A nanobody against a Bradyrhizobium integrase DNA-binding domain-containing protein

An arginine projects from a helix of the target and meets the backbone of the nanobody's CDR3 loop. It belongs to an integrase DNA-binding domain-containing protein from Bradyrhizobium. All structures and binding effects described here are computed predictions, with no laboratory measurement behind them.

Target sequence: MNHKGVEYTVATTATPGVWKWQFRIGNEVKTGKTETRINLLAIRRVQLRIDRELKARAIELRSSTDIQAGR

Starting nanobody: QVKLEESGGGLVQAGGSLRLSCAASERLSSTYLRAWFRQAPGAEREFVAVIEWEGGRTYYADSVKGRFTISRDNAKVTVYLQMNNLKREDTAVYFCAVVDALRFNLDADDVDYWGQGTQVTVSS

Predicted starting complex, target first:
Amino acid sequence: MNHKGVEYTVATTATPGVWKWQFRIGNEVKTGKTETRINLLAIRRVQLRIDRELKARAIELRSSTDIQAGR
Amino acid sequence: QVKLEESGGGLVQAGGSLRLSCAASERLSSTYLRAWFRQAPGAEREFVAVIEWEGGRTYYADSVKGRFTISRDNAKVTVYLQMNNLKREDTAVYFCAVVDALRFNLDADDVDYWGQGTQVTVSS
Repeated sequence: MNHKGVEYTVATTATPGVWKWQFRIGNEVKTGKTETRINLLAIRRVQLRIDRELKARAIELRSSTDIQAGR
Repeated sequence: QVKLEESGGGLVQAGGSLRLSCAASERLSSTYLRAWFRQAPGAEREFVAVIEWEGGRTYYADSVKGRFTISRDNAKVTVYLQMNNLKREDTAVYFCAVVDALRFNLDADDVDYWGQGTQVTVSS
């Protein structure tokens, strides 16, 4: 599955209602679990995590560029 | 504050159809989902259906699957519930709801905003 250019997976586990997720962002692979009774919520929660990571990386790049440019 | 305005309820014969609408007073953050709940006389509010606003993914309670369809119109900030093949047990007050994707797990206690409700009565 792809969200804003980020590939991710969401899969069931042996524990009912628990989903494992994974996505690659840059050179990092992020993994985790989420607990919900429905696939829709498991997917949406991973997409929101990806959104948060993309925002954080954009802020970090801007700050690093500012320091390098002699701020 | 978000206001939810429901419409479309009424009296209908068993086997009939109704379409409920719920307009929101403003556009909501993408972290929210739109849902329908219902409350039959003497019962607690129970989940009916939910729609993901951005992706349009849907989920239904088993009791309504195949008969009810939730949909949305992004331009009107409105969610719909098409109810077909209505049964006496579908008689209830139907509530529009807004829920947070991070906390919602099909429970009425997870709802952030409620509409006022619209009565649906299914006769013989």

Numbering is sequential along each chain, rather than by an antibody scheme. The arginine is the target's R45, which shares its helix with L40, L41, I43, R44, Q47 and L48. The target's T36, R37 and I38 form a preceding loop. Each round makes a substitution in the binder and compares it with the parent, the best design so far.

1. Bearing the L33F substitution, the binder is predicted to bind less strongly. In the parent, this CDR1 leucine rests against the target's L41. The variant has no reliable docked structure, perhaps because a rigid ring fits poorly in the leucine's space. L33 stays.

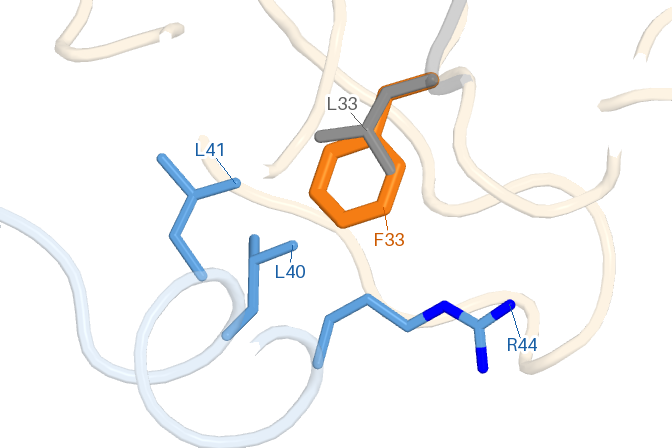
L33F beside the target's L40, L41 and R44, with the old side chain gray, the new one orange and target residues blue. Each close-up shows one of several predicted models, with close polar atoms joined by dashes; the text follows the consensus of the predictions, so the two can differ.

2. If we introduce G55Q, we see much tighter predicted binding. The CDR2 glycine has no lasting contact, whereas glutamine grazes the target's Q47 and the binder's E54 now settles against the target's H3. So light a touch hardly explains the gain, which may come from a repositioned loop. This variant becomes the parent.

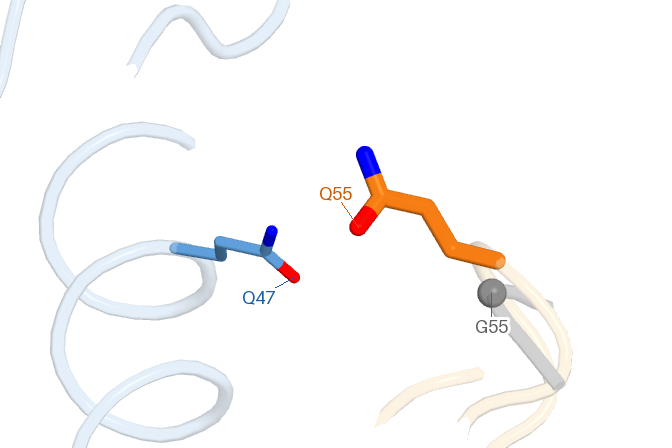
G55Q with the target's Q47.

3. E54W: predicted binding deteriorates versus the parent. The CDR2 glutamate lies against the target's H3 and forms a salt bridge with R44. Tryptophan gives up that bridge, hydrogen-bonds to H3 and spreads over H3, K4 and R44. Its bulk may be awkward here despite the broader contact. E54 is kept.

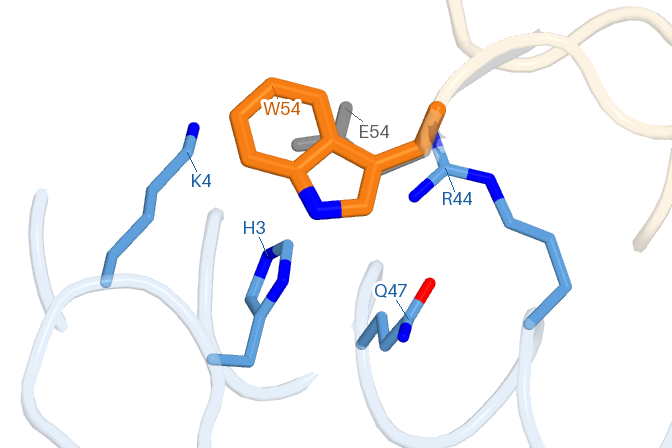
E54W with the target's H3, K4, R44 and Q47.

4. With N105D, the binder is expected to bind more strongly. The CDR3 asparagine already lies along the target's T36 and R37, hydrogen-bonding to T36 and the R37 backbone. Aspartate keeps these interactions and adds a salt bridge to R37, although hydrogen bonds from the binder's backbone at 105 and L102 drop out. Adding charge without changing shape is the likely benefit. D105 is carried forward.

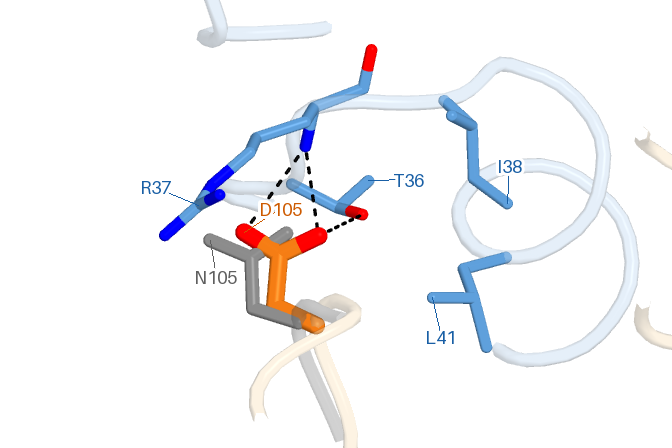
N105D with the target's T36, R37, I38 and L41.

5. Introducing V50Y gives much looser modelled binding. This CDR2 valine only brushes the target's I38 and L40, and with tyrosine the complex cannot be placed with confidence. A light contact need not mean there is room for a large ring. V50 remains.

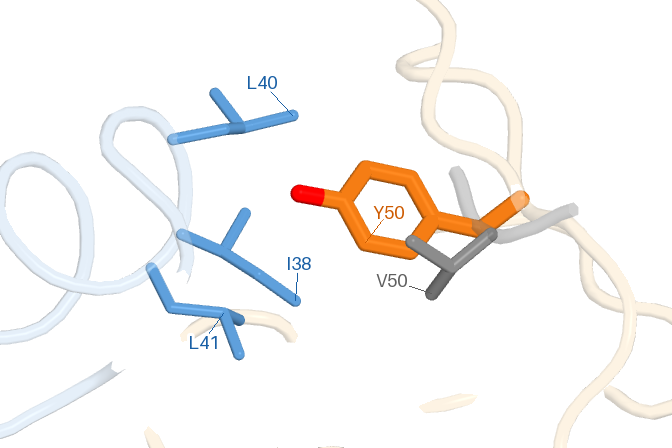
V50Y with the target's I38, L40 and L41.

6. E52D: computed binding falls sharply. The CDR2 glutamate leans on the target's L40, and the aspartate variant finds no dependable binding mode. Since the charge is unchanged, the missing methylene probably matters, supplying reach and nonpolar surface. E52 is retained.

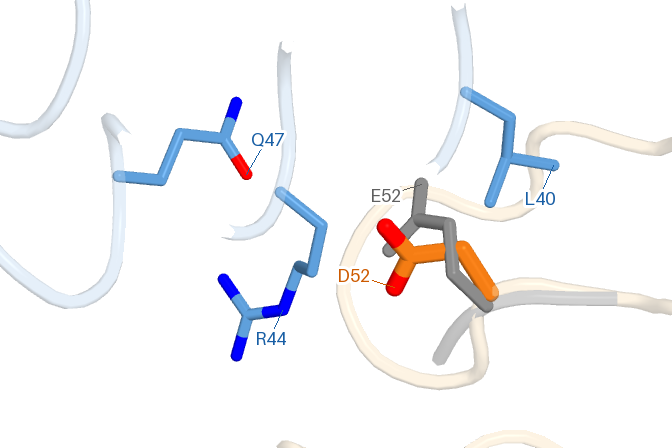
E52D overlaid on the parent's pose, with the target's L40, R44 and Q47.

7. Carrying Q55V, the binder is predicted to bind far less strongly. Glutamine skims the target's N2 and Q47, while valine makes no persistent contact. Elsewhere, the binder's L33 leaves the target's L41, and L102 regains its backbone bond to R45. Since glycine also fares much worse, a long polar side chain seems to suit this edge. Q55 stays.

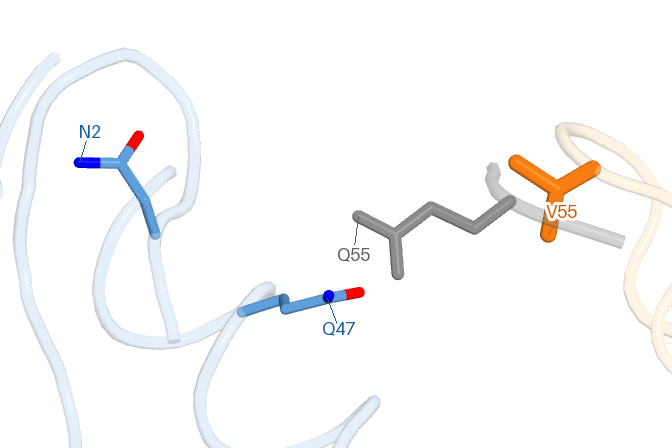
Q55V with the target's N2 and Q47.

8. If we introduce R57I, predicted binding becomes much looser. The CDR2 arginine lies against the target's L40, and the isoleucine variant has no trustworthy pose. Arginine's long, flexible chain may reach a surface that a short, branched one cannot, however hydrophobic. The parent keeps R57.

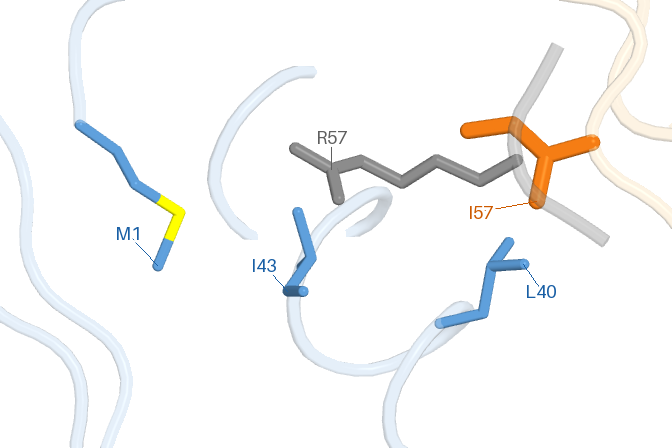
R57I with the target's M1, L40 and I43.

9. E54T: modelled binding holds about steady. Threonine gives up glutamate's contact with the target's H3 and only glances off R44 and Q47. Neither that contact nor the negative charge appears essential, but with nothing gained, E54 remains.

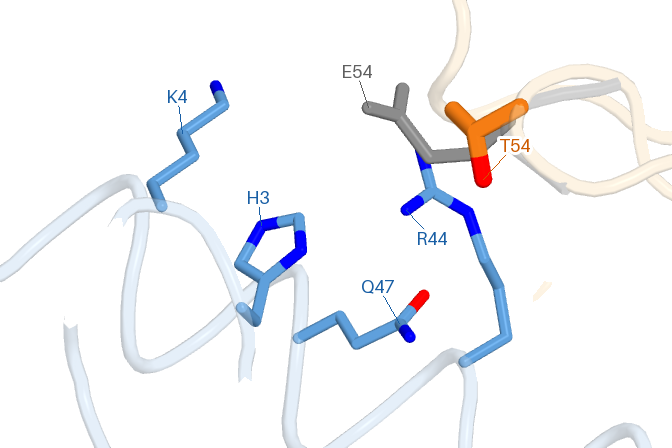
E54T with the target's H3, K4, R44 and Q47.

10. Bearing R103D, the binder is expected to bind much more weakly. This CDR3 arginine scarcely reaches the target's R45, yet the aspartate variant yields no credible complex. The contacts do not explain the loss; the arginine may help shape its own loop. R103 is kept.

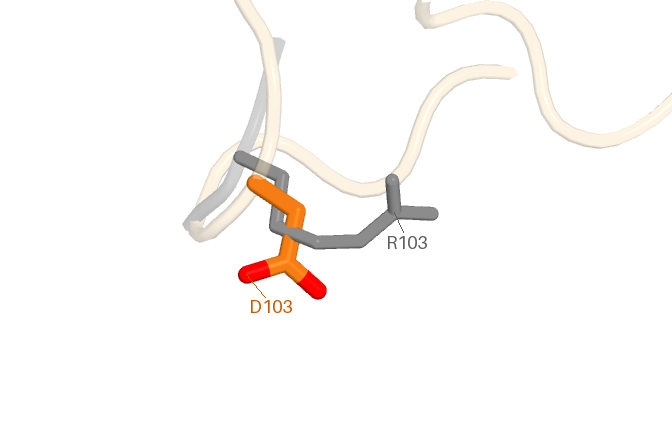
R103D overlaid on the parent's pose, with no target residue near enough to draw.

11. On introducing E54Y, we see essentially steady predicted binding. Tyrosine keeps glutamate's contact with the target's H3, adds a hydrogen bond to it and lies against R44 and Q47. The binder's Q55 gains a hydrogen bond to the target's Q47, but D105 loses its salt bridge to R37. These changes may offset one another, and the parent stands.

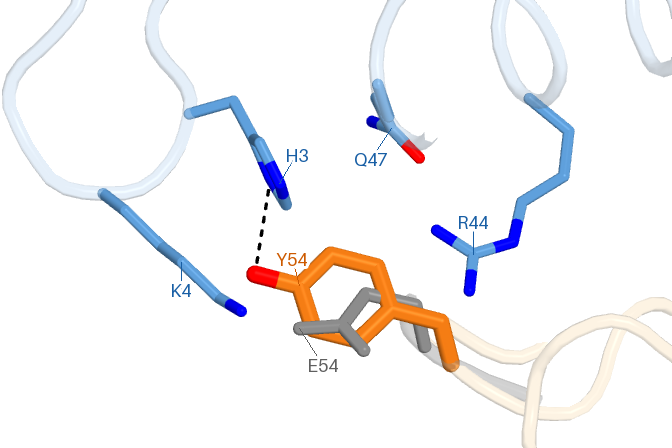
E54Y with the target's H3, K4, R44 and Q47.

12. D107L: predicted binding deteriorates greatly. The CDR3 aspartate forms a salt bridge with the target's R37, which leucine merely brushes. The binder's L102 recovers its backbone bond to the target's R45, but this apparently cannot replace the charge pair. D107 stays.

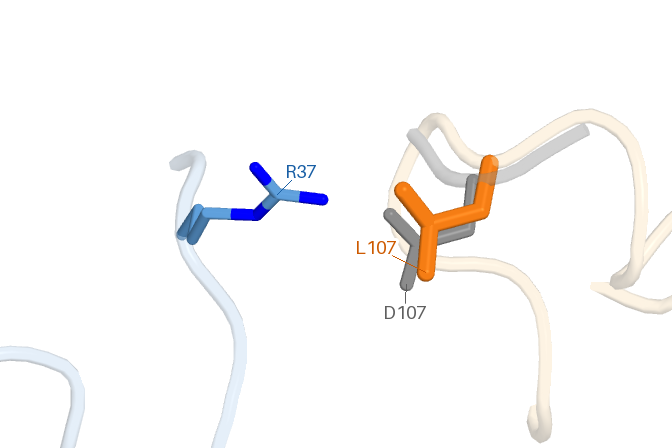
D107L with the target's R37.

13. With D105E, the binder is computed to bind far less strongly. Glutamate preserves the interactions with the target's T36 but abandons R37, forming a salt bridge with R45 instead. The binder's L33 also parts from the target's L41. The longer chain seems to carry the charge away from its best position, so D105 is retained.

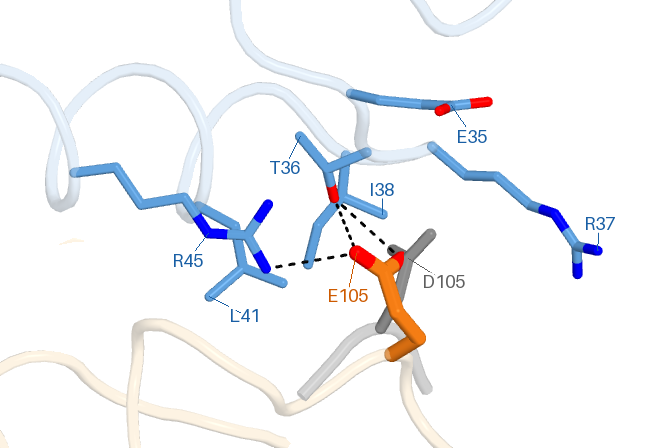
D105E with the target's E35, T36, R37, I38, L41 and R45.

14. If we introduce F104P, we see much looser modelled binding. The backbone of this CDR3 residue hydrogen-bonds to the target's R45, and the proline variant has no convincing docked arrangement. Proline restricts the backbone and may distort this part of the loop, though losing the aromatic ring could also matter. F104 remains.

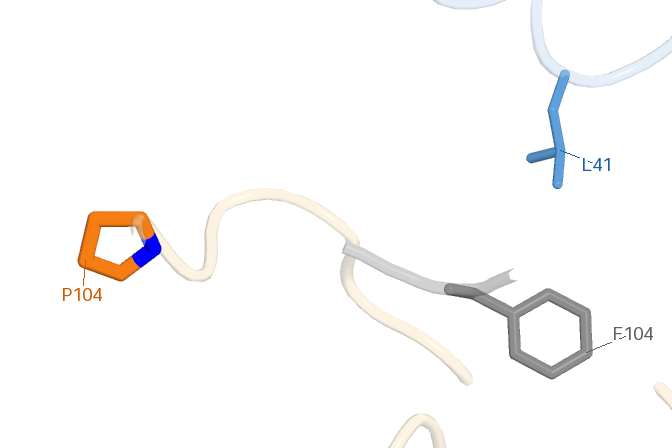
F104P overlaid on the parent's pose, with the target's L41.

15. D105T: expected binding drops steeply. Aspartate's network with the target's T36 and R37 gives way to just a backbone hydrogen bond to R37, and the binder's D107 loses its salt bridge too. New contacts from the binder's L102 backbone to the target's R45, and from F104 to L41, do not compensate. Threonine probably lacks both the shape and the charge for this spot. D105 stays.

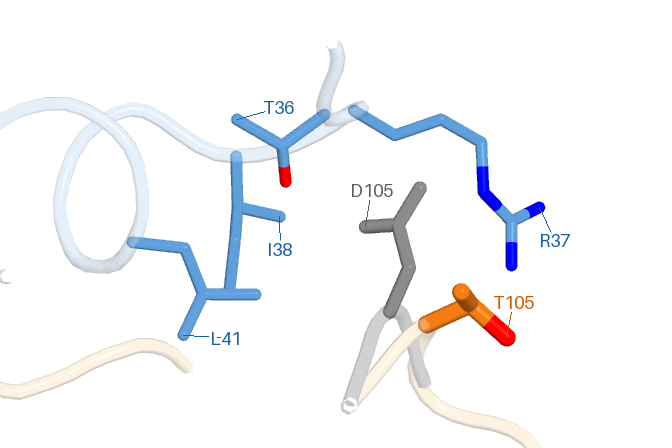
D105T with the target's T36, R37, I38 and L41.

16. Bearing L106F, the binder is predicted to bind much less strongly. The CDR3 leucine nestles against the target's R37 and I38, whereas the phenylalanine variant cannot be docked reliably. The ring may be too large for the space beside the target's loop. L106 is kept.

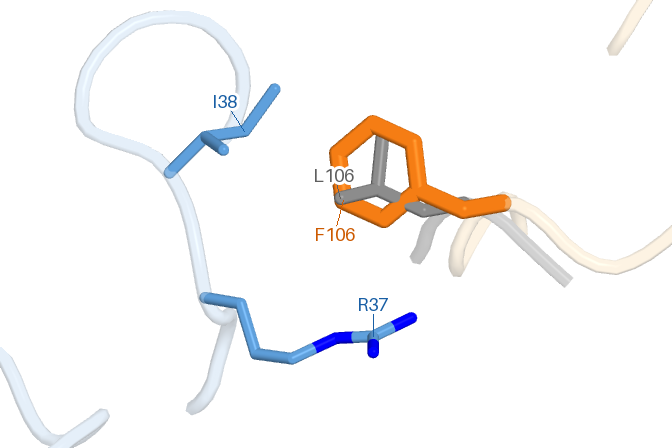
L106F with the target's R37 and I38.

17. Introducing Y59N makes computed binding far looser. The CDR2 tyrosine covers the target's I38, and with asparagine the pose becomes uncertain. A small amide presumably cannot replace the ring's broad contact with a hydrophobic side chain. Y59 remains.

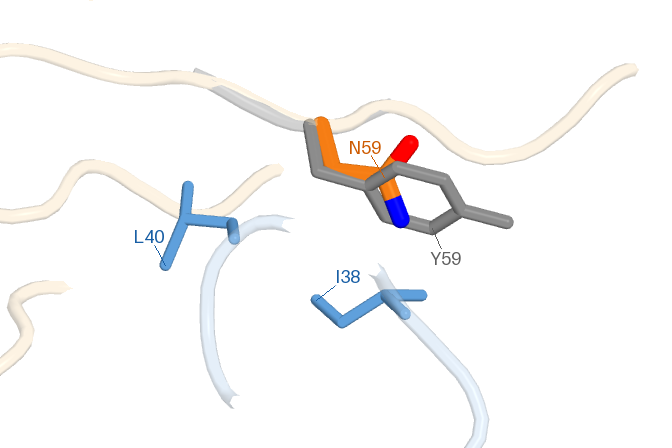
Y59N overlaid on the parent's pose, with the target's I38 and L40.

18. T31E: predicted binding improves over the parent. At this CDR1 position, both threonine and glutamate rest on the target's L48, while the binder's L33 loses contact with L41. The contacts alone do not explain the gain. A negative charge near the target's R44 may help, although no salt bridge appears. This variant becomes the parent.

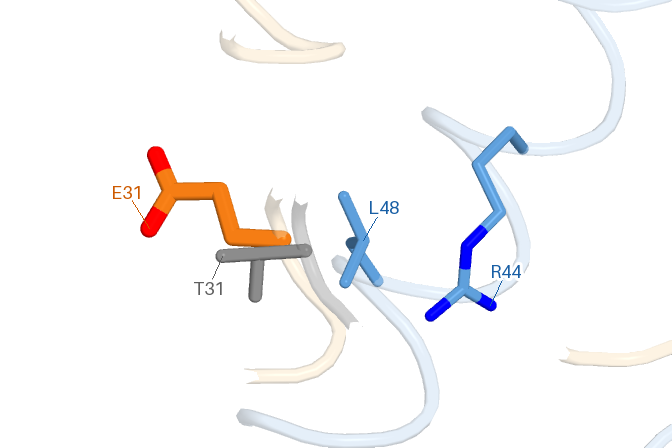
T31E with the target's R44 and L48.

19. Bearing L106F, now alongside E31, the binder is again predicted to bind far less strongly. Phenylalanine keeps leucine's contacts with the target's R37 and I38 and also reaches L41. However, the binder's D105 loses its hold on the target's T36 and the R37 backbone. The ring seems to gain contact by displacing its neighbor, so L106 stays.

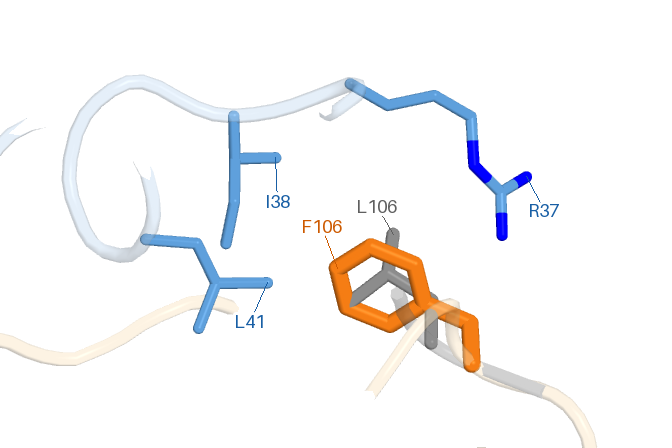
L106F with the target's R37, I38 and L41.

The best design combines T31E, G55Q and N105D. It is predicted to bind far better than the starting nanobody, with a confidently modelled interface.

Final nanobody: QVKLEESGGGLVQAGGSLRLSCAASERLSSEYLRAWFRQAPGAEREFVAVIEWEQGRTYYADSVKGRFTISRDNAKVTVYLQMNNLKREDTAVYFCAVVDALRFDLDADDVDYWGQGTQVTVSS

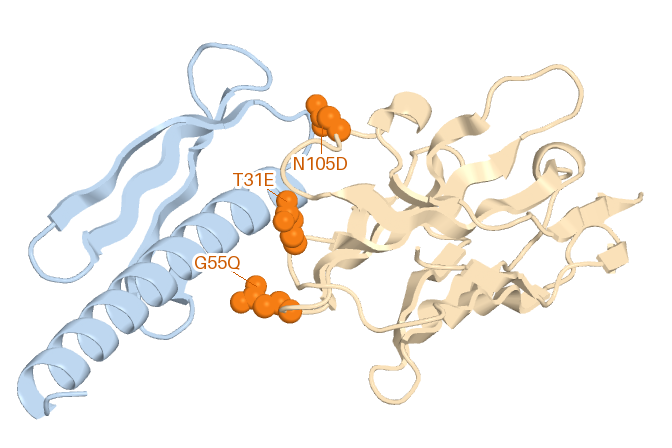
The final complex, with the target pale blue, the binder pale orange and side chains that differ from the start shown as orange spheres.

The predictions favor a binder that meets the target's arginines with precisely placed partners. At the target's T36 and R37, they favor aspartate at binder position 105, supported by another at 107 and a leucine at 106. The target's R45 is held by the backbone of the binder's A101 and F104, and its R44 by S30.

On the nonpolar surface, the predictions favor the binder's Y59 over the target's I38 and the long chains of E52 and R57 against L40, while E31 and L102 cover L48. Glutamine is preferred at binder position 55 despite its slight contact. Position 54 is more forgiving, accepting glutamate, threonine or tyrosine, though tryptophan fares worse.

The changes to avoid in the binder are aromatic rings at 33, 50 and 106, shorter side chains at 52, 55, 57 and 59, proline at 104, and a longer or branched residue at 105. Negative charge is favored only selectively: removing it at 107 and introducing it at 103 both greatly weaken predicted binding.